Biochemist: The target is inosose isomerase, with this sequence: MILQVATSSETDGFPMIPCISQATTMSTSLEADLTAYPKSGWTTIELWLTKVETYLRDHTVADLRALLDASGLRAAAASAQGGLLLSRGAERAAHWEHFRSRLAVLRELDVPTLVVAVDFNRELKAEDYPLAAASLAEAGELAGSFGVRLAVEFQKGAAFCSSLDTTLALIAQCRSPHVGVCLDLFHYYTGPSKFEDFAYLDRNNLAWVQICDLSGTPRELAGDGDRIFPGEGDFQIEPILDHLGAIGYDGPVSLEVLNPHLWRIPVDRVADMGYQAVRRTLGRWNRAEPEGSTEAASSRPDAEAEAQSGGIRGGL

The starting minibinder is: DIRDELREAIEELEELEDELTEEGKDFLEIGRKVYELFKDAGDAYDMRPVKKALKMVRDVIEEVR

In silico complex, binder last:
């Protein structure tokens, strides 16, 4: 139950930041993304780890930092780390070694958020829940030591953590300030999540937000490849954003449209269309950098070391 | 292993290239780009883009027959 939606004054929270995920332009190189995105007005990016790691085969992390700086882009998150929660044995060791190496890269790039995908589709057993909770707590402690917060993305097709409420319950059990939820509207609207789940969402447990839309496909049949730009489909996005603003979420809202039909469109055009769609969708919550301004070195306040939170109404 | 499936689907679609529309040729090229990005990525990488590219390529093959 939502206990209150708009009880604050005329300043119901803070503006949110347009952000683009490199998944939206997956067929394009990291360098081409970073060239295209600023032209459309993007200032904030969600990196895709595979693109980063491909770039780092021939470049240093310092080269990537210089490239981001030259492009005027801030990398606010990276996606996605898998295999941390339910993996075992050698598979687990491999995922955790990659996790540690990724955290080192993110620390050097000052990337504060890592999206963690839930482990996939195997038969669940009762002992899996304590394992996941312990693994997440351990992962949160390690990530925190690198200055990184984990954003656990529930996924509607997963056997484990397929909904907002079960994922928030897991996060609460790990009792870590370094772990929050990644709210992906696709998985929220097309999965078993309910509107009542937002009663448990707050500024402290909301770590990342991803948006898209969907039209014409029954939710049971919808896959990630059916995602479209926000505002072009049937998701009730405005009530969600109103809730996020009411609980004080002022972070990035990341356009994540994992759709091969978009990947055939030139990156400049996808970036332009995406920017306009996100700006329109954010509406009164949109934060735009003043024209001609530059962020000072102290523009990252200590408050960002604390968890970010949010919440909203449910939909169909 | 999912990457091997994508490579094989790409090769099958390449054999049908003369029958592809311009849209089909675009999807073949996207499949190739995704494969190249992931082929050497290692076991701990998020393979969702590979899965989507594979479905895309297989759908094009099915349309051509």
């Amino acid at each position: 139950m939502i206990l209150q939606v708009a009880t604050s004054s005329e300043t119901d929270g803070f503006p949110m930041i347009p952000c683009i995920s490199q998944a939206t332009t997956m067929s394009t190189s990291l360098e081409a993304d970073l060239t295209a995105y600023p032209k459309s007005g993007w200032t904030t990016i969600e990196l895709w780890l595979t693109k980063v790691e491909t770039y780092l085969r021939d470049h240093t992390v310092a080269d990537l930092r210089a490239l981001l700086d030259a492009s005027g882009l801030r990398a606010a998150a990276a996606s996605a780390q898998g295999g941390l929660l339910l993996s075992r044995g050698a598979e687990r060791a491999a995922h955790w070694e990659h996790f540690r190496s990724r955290l080192a890269v993110l620390r050097e790039l000052d990337v504060p958020t890592l999206v963690v995908a839930v482990d996939f589709n195997r038969e669940l057993k009762a002992e899996d829940y304590p394992l996941a909770a312990a693994s997440l707590a351990e992962a949160g402690e390690l990530a925190g030591s690198f200055g990184v917060r984990l954003a656990v993305e529930f996924q509607k097709g997963a056997a484990f953590c397929s909904s907002l409420d079960t994922t928030l319950a897991l996060i609460a059990q790990c009792r870590s300030p370094h772990v929050g939820v990644c709210l992906d509207l696709f998985h929220y609207y097309t999965g078993p999540s309910k509107f009542e789940d937002f009663a448990y969402l707050d500024r402290n447990n909301l770590a990342w937000v991803q948006i898209c839309d969907l039209s014409g496909t029954p939710r049971e049949l919808a896959g990630d490849g059916d995602r479209i730009f926000p505002g072009e489909g049937d998701f009730q996005i405005e009530p969600i954003l109103d809730h996020l603003g009411a609980i004080g979420y002022d972070g990035p809202v990341s356009l994540e449209v994992l759709n091969p039909h978009l990947w055939r469109i030139p990156v400049d055009r996808v970036a332009d269309m995406g920017y306009q769609a996100v700006r329109r969708t954010l509406g009164r919550w949109n934060r735009a950098e003043p024209e001609g301004s530059t962020e000072a070195a102290s523009s990252r306040p200590d408050a960002e070391a604390e968890a970010q939170s949010g919440g909203i109404r449910g939909g169909l | 292993d999912i990457r091997d499936e994508l490579r094989e689907a790409i090769e099958e679609l390449e054999e049908l290239e003369d029958e592809l529309t311009e849209e089909g040729k675009d999807f073949l090229e996207i499949g190739r780009k995704v494969y190249e990005l992931f082929k050497d990525a290692g076991d701990a990488y998020d393979m969702r883009p590979v899965k989507k590219a594979l479905k895309m390529v297989r759908d094009v093959i099915e349309e051509v027959r």

Structural biologist: Every structure and every effect on binding here is a computer prediction, not a measurement.

Biochemist: The first trial is Ile30→Val in the binder. What happens?

Structural biologist: It ranks far better and becomes the running best. From helix 2, valine rests against the target's Trp263 and Arg264, just as isoleucine does. Elsewhere, binder Glu23 gains a salt bridge to that arginine, and binder Lys52 reaches target Pro260. Losing one methyl group may let the helix settle more snugly.

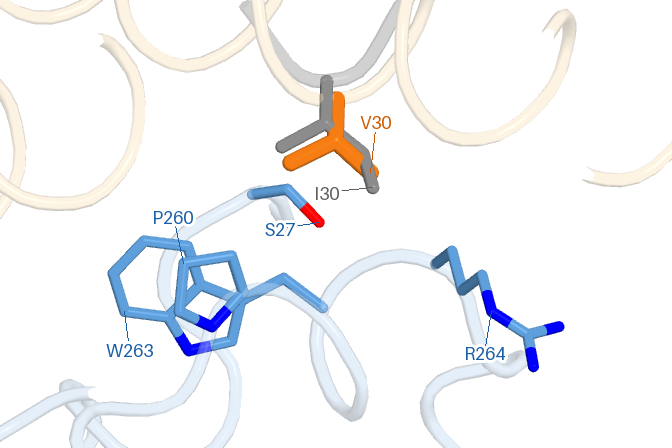
Ile30→Val beside target Trp263 and Arg264, with the old side chain gray, the new one orange and target residues blue. Only one of the repeated predictions is pictured each time, with dashes for its possible hydrogen bonds; the text goes by what most predictions agree on, which may be fewer bonds.

Biochemist: What about Ala44→Gln + Pro49→Tyr?

Structural biologist: The modelled interaction gets much weaker, so neither stays. Loop residue 44 trades target His98 for His95. In helix 3, Tyr49 keeps proline's contacts with target Met26 and Trp48 and adds Leu258. But the binder shifts, and its Tyr45 loses hold of target Thr50 and Glu53. The bulky new ring may force that movement, though either substitution could be responsible.

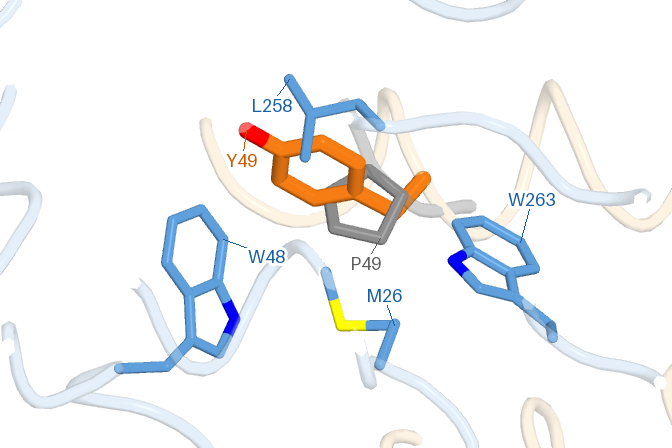
Pro49→Tyr near target Met26, Trp48 and Leu258.

Biochemist: And Lys51→Thr + Lys52→Ser?

Structural biologist: That pair in helix 3 ranks worse and is dropped. Binder position 51 has no lasting contact either way. Lys52 lies along target Asp224, Gly225 and Pro260, whereas serine only grazes Asp224. The binder repositions, gaining a salt bridge to target Arg57 but losing the hydrogen bond to Glu53. Serine is plausibly too short to cover lysine's patch.

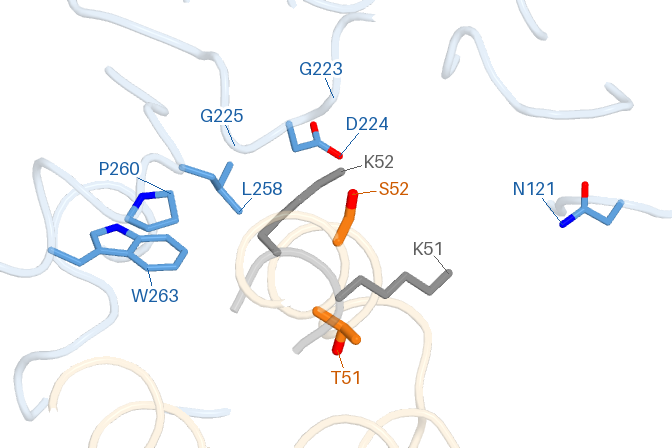
Lys51→Thr + Lys52→Ser with target Asp224, Gly225 and Pro260.

Biochemist: How does Ala44→Tyr + Tyr45→Ala fare?

Structural biologist: It is expected to help, and both substitutions join the running best. The ring effectively moves one place along the loop. Tyr44 meets target Ala94 and His95, where alanine meets His98. Ala45 gives up tyrosine's packing against target Thr50, Glu53 and His98, along with the hydrogen bond to Glu53. The contacts alone don't explain why that trade pays.

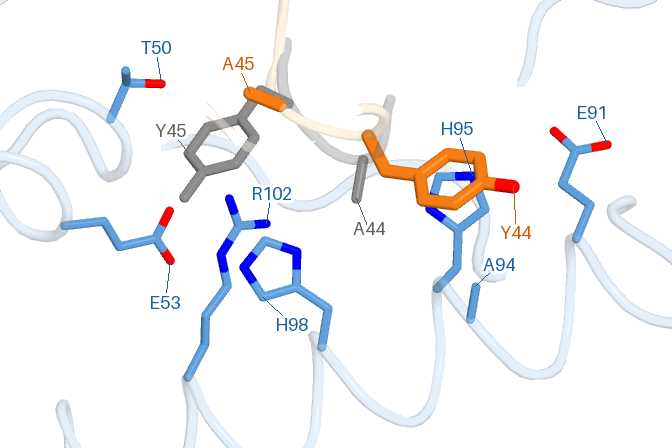
Ala44→Tyr + Tyr45→Ala among target Thr50, Glu53, Ala94, His95 and His98.

Biochemist: What does Phe38→Tyr do?

Structural biologist: By the model, it makes binding more likely, so it is kept. Phenylalanine in helix 2 touches target Met26 and Thr50. Tyrosine stays against Thr50 and hydrogen-bonds to both it and target Trp48. The gain probably comes from the hydroxyl finding polar partners while the ring still packs.

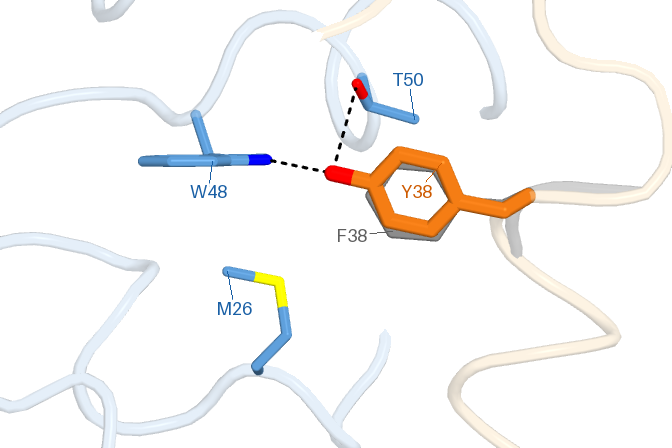
Phe38→Tyr beside target Met26, Trp48 and Thr50.

Biochemist: Then Leu37→Phe + Ala45→Arg?

Structural biologist: This ranks far worse, and the running best stands. Leu37, in helix 2, sits against target Thr50, Lys51 and Thr54. Phenylalanine spreads onto target Met26 through Ser29, losing Thr50 and a backbone hydrogen bond to Thr54. Arg45, replacing an alanine with little contact, reaches target Gly82, Gly83 and His95 and pairs with Glu91. More contacts need not mean a better fit, and these don't reveal the cause.

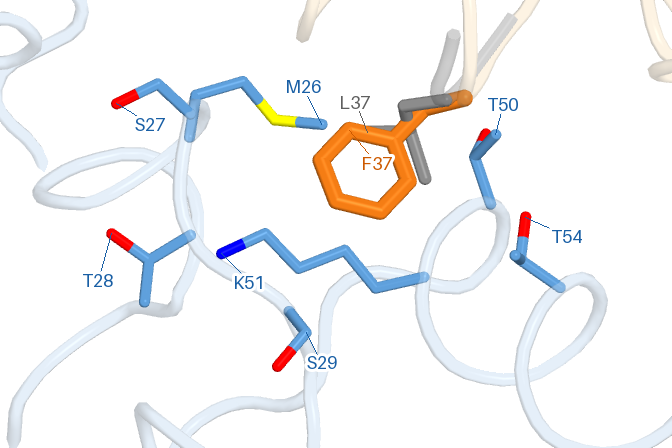
Leu37→Phe with target Met26 through Ser29, Thr50, Lys51 and Thr54.

Biochemist: What comes of Asp40→Asn + Ala41→Glu?

Structural biologist: These loop substitutions are expected to hurt and are left out. Asn40 loses aspartate's backbone hydrogen bond to target Arg57. Unlike the small alanine, Glu41 packs against target Thr50 and forms a salt bridge with Arg57, but it also approaches target Glu53. That repulsion and the lost bond may outweigh the new bridge.

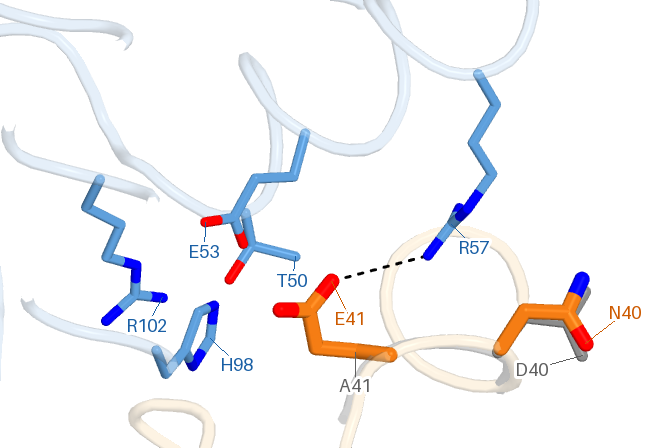
Asp40→Asn + Ala41→Glu near target Thr50, Glu53 and Arg57.

Biochemist: And Tyr44→Gly + Lys52→Glu?

Structural biologist: The modelled interaction gets stronger, and both carry forward. Gly44 gives up the ring's contacts with target Glu91, Ala94 and His95, but its backbone hydrogen-bonds to target Arg102, perhaps helped by glycine's flexibility. Glu52 keeps lysine's contacts with target Asp224 and Pro260, loses Trp263, and hydrogen-bonds to the backbone of Gly225. The new bonds may offset placing a negative charge near Asp224, though neither substitution can take the credit alone.

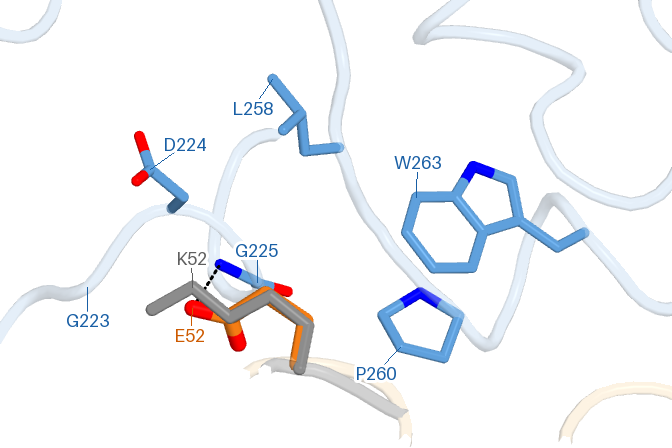
Lys52→Glu beside target Asp224, Gly225 and Pro260.

Biochemist: How about Leu37→Glu + Arg48→Phe?

Structural biologist: The model finds this design far less likely to bind, so it is set aside. Glu37 keeps target Lys51 and hydrogen-bonds to Thr54, but loses leucine's contact with Thr50. In helix 3, Phe48 touches target Gln155 and removes the positive charge near target Arg227. That looks harmless, so the contacts leave the drop unexplained.

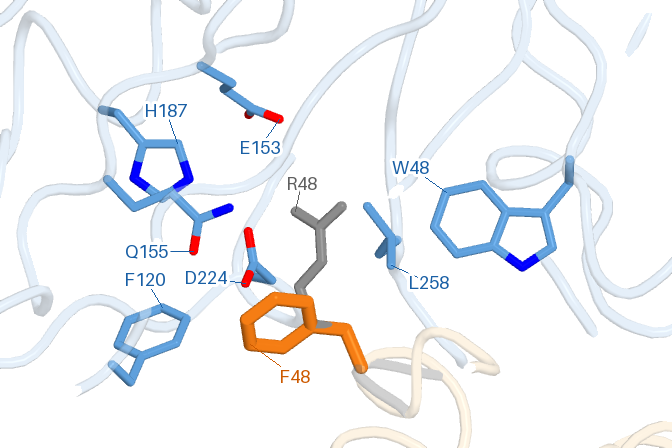
Arg48→Phe among target Trp48, Glu153, Gln155 and Asp224.

Biochemist: What does Ala41→Ser change?

Structural biologist: The ranking is about the same, and alanine stays. Both residues merely brush target Thr50 and Arg57, so the added hydroxyl seems to find no useful partner.

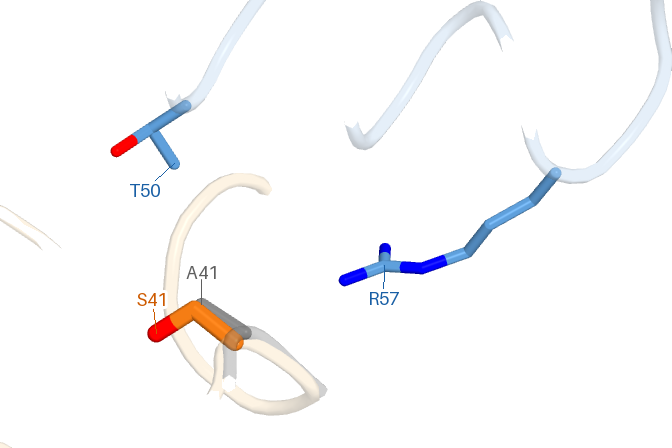
Ala41→Ser near target Thr50 and Arg57.

Biochemist: And Leu37→Gln?

Structural biologist: It is expected neither to help nor to hurt, so leucine remains. Glutamine keeps target Lys51 and exchanges packing against Thr50 and Thr54 for hydrogen bonds to the target backbone at Met26 and Thr28. Those bonds may roughly repay the lost packing.

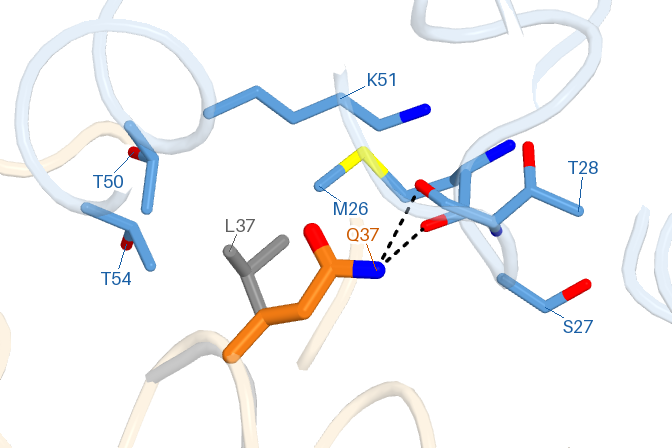
Leu37→Gln with target Met26, Thr28, Thr50, Lys51 and Thr54.

Biochemist: What happens with Ala45→Tyr?

Structural biologist: The modelled interaction holds about level, and the running best keeps alanine. Tyrosine recovers the packing against target Thr50, Glu53 and His98 and the hydrogen bond to Glu53, all of which alanine lacks. With Gly44 next door in the binder, they apparently add little.

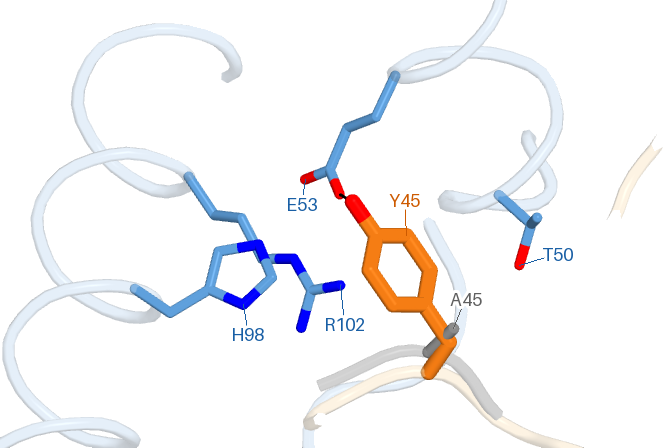
Ala45→Tyr beside target Thr50, Glu53 and His98.

Biochemist: How does Asp26→Asn do?

Structural biologist: It ranks much the same and isn't adopted. Either side chain in helix 2 leans on target Arg264, although binder Glu23 loses its packing there. A negative charge at position 26 appears dispensable.

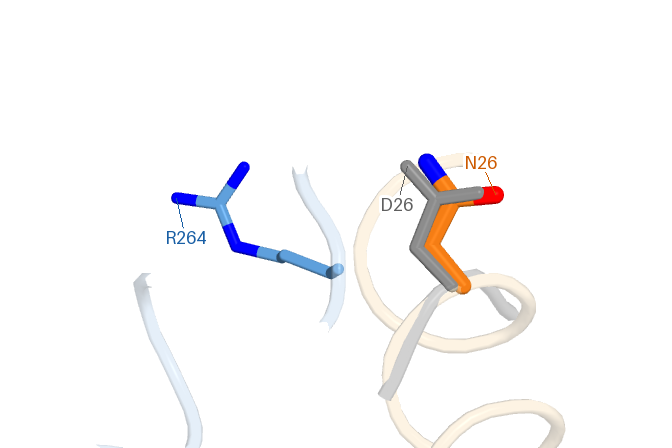
Asp26→Asn next to target Arg264.

Biochemist: What about Val30→Trp?

Structural biologist: It is expected to hurt badly, so valine stays. Tryptophan still contacts target Trp263 and Arg264 and adds a hydrogen bond to the Trp263 backbone, but binder Lys33 comes away from target Ser27. Since valine far outranks isoleucine too, space here is probably tight.

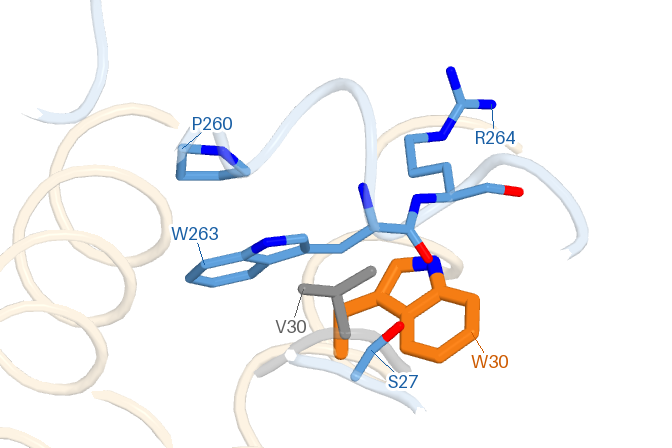
Val30→Trp with target Ser27, Trp263 and Arg264.

Biochemist: And Arg48→Glu + Pro49→Trp?

Structural biologist: The pair ranks far worse, and neither is kept. Where binder Arg48 sits near the like charge of target Arg227, Glu48 meets the same problem with target Asp224. Trp49 retains proline's contacts with target Met26, Trp48, Leu258 and Trp263 and adds Ala23, yet binder Glu52 loses target Pro260. The large ring may wedge helix 3 outward, or repulsion may be to blame.

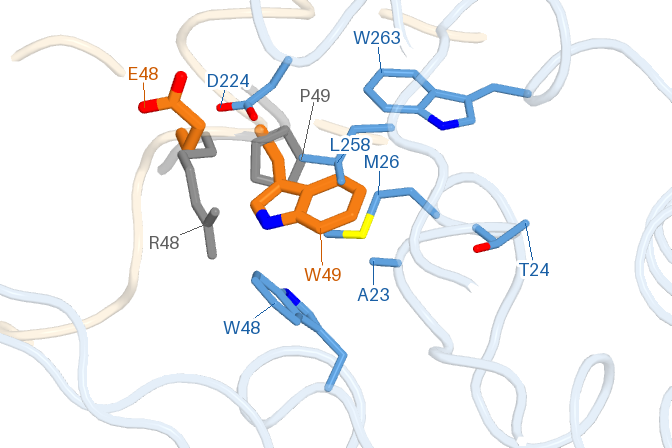
Arg48→Glu + Pro49→Trp among target Met26, Trp48, Asp224, Leu258 and Trp263.

Biochemist: Which design is best overall?

Structural biologist: The one carrying Ile30→Val + Phe38→Tyr + Ala44→Gly + Tyr45→Ala + Lys52→Glu. It ranks far better than the start, and its interface is predicted with confidence. Its sequence is: DIRDELREAIEELEELEDELTEEGKDFLEVGRKVYELYKDAGDGADMRPVKEALKMVRDVIEEVR

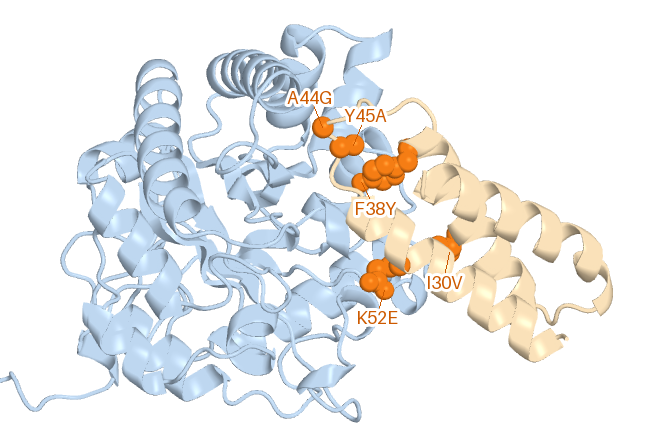
The final complex, with the target pale blue, the binder pale orange and side chains that differ from the start as orange spheres.

Biochemist: So what does this target want from a binder?

Structural biologist: The predictions most clearly favor two features of helix 2: a small hydrophobic valine at 30 against target Trp263 and Arg264, and a tyrosine at 38 that packs against target Thr50 and hydrogen-bonds to Trp48. Binder Phe27 and Val34 add packing around target Trp263 and Arg264, while position 37 accepts leucine or glutamine.

With less certainty, since these positions change in pairs, the predictions favor Asp40 and Gly44 offering backbone hydrogen bonds to target Arg57 and Arg102, a compact proline at 49 on the hydrophobic patch around target Trp48, and a glutamate at 52 long enough to reach target Gly225 and Pro260. Binder positions 26, 41 and 45 tolerate asparagine, serine and tyrosine, respectively.

They disfavor extra bulk at 30. Paired trials also caution against aromatic rings at 49, serine at 52, glutamate at 41, arginine at 45, and phenylalanine or glutamate at either 37 or 48, even where these add contacts.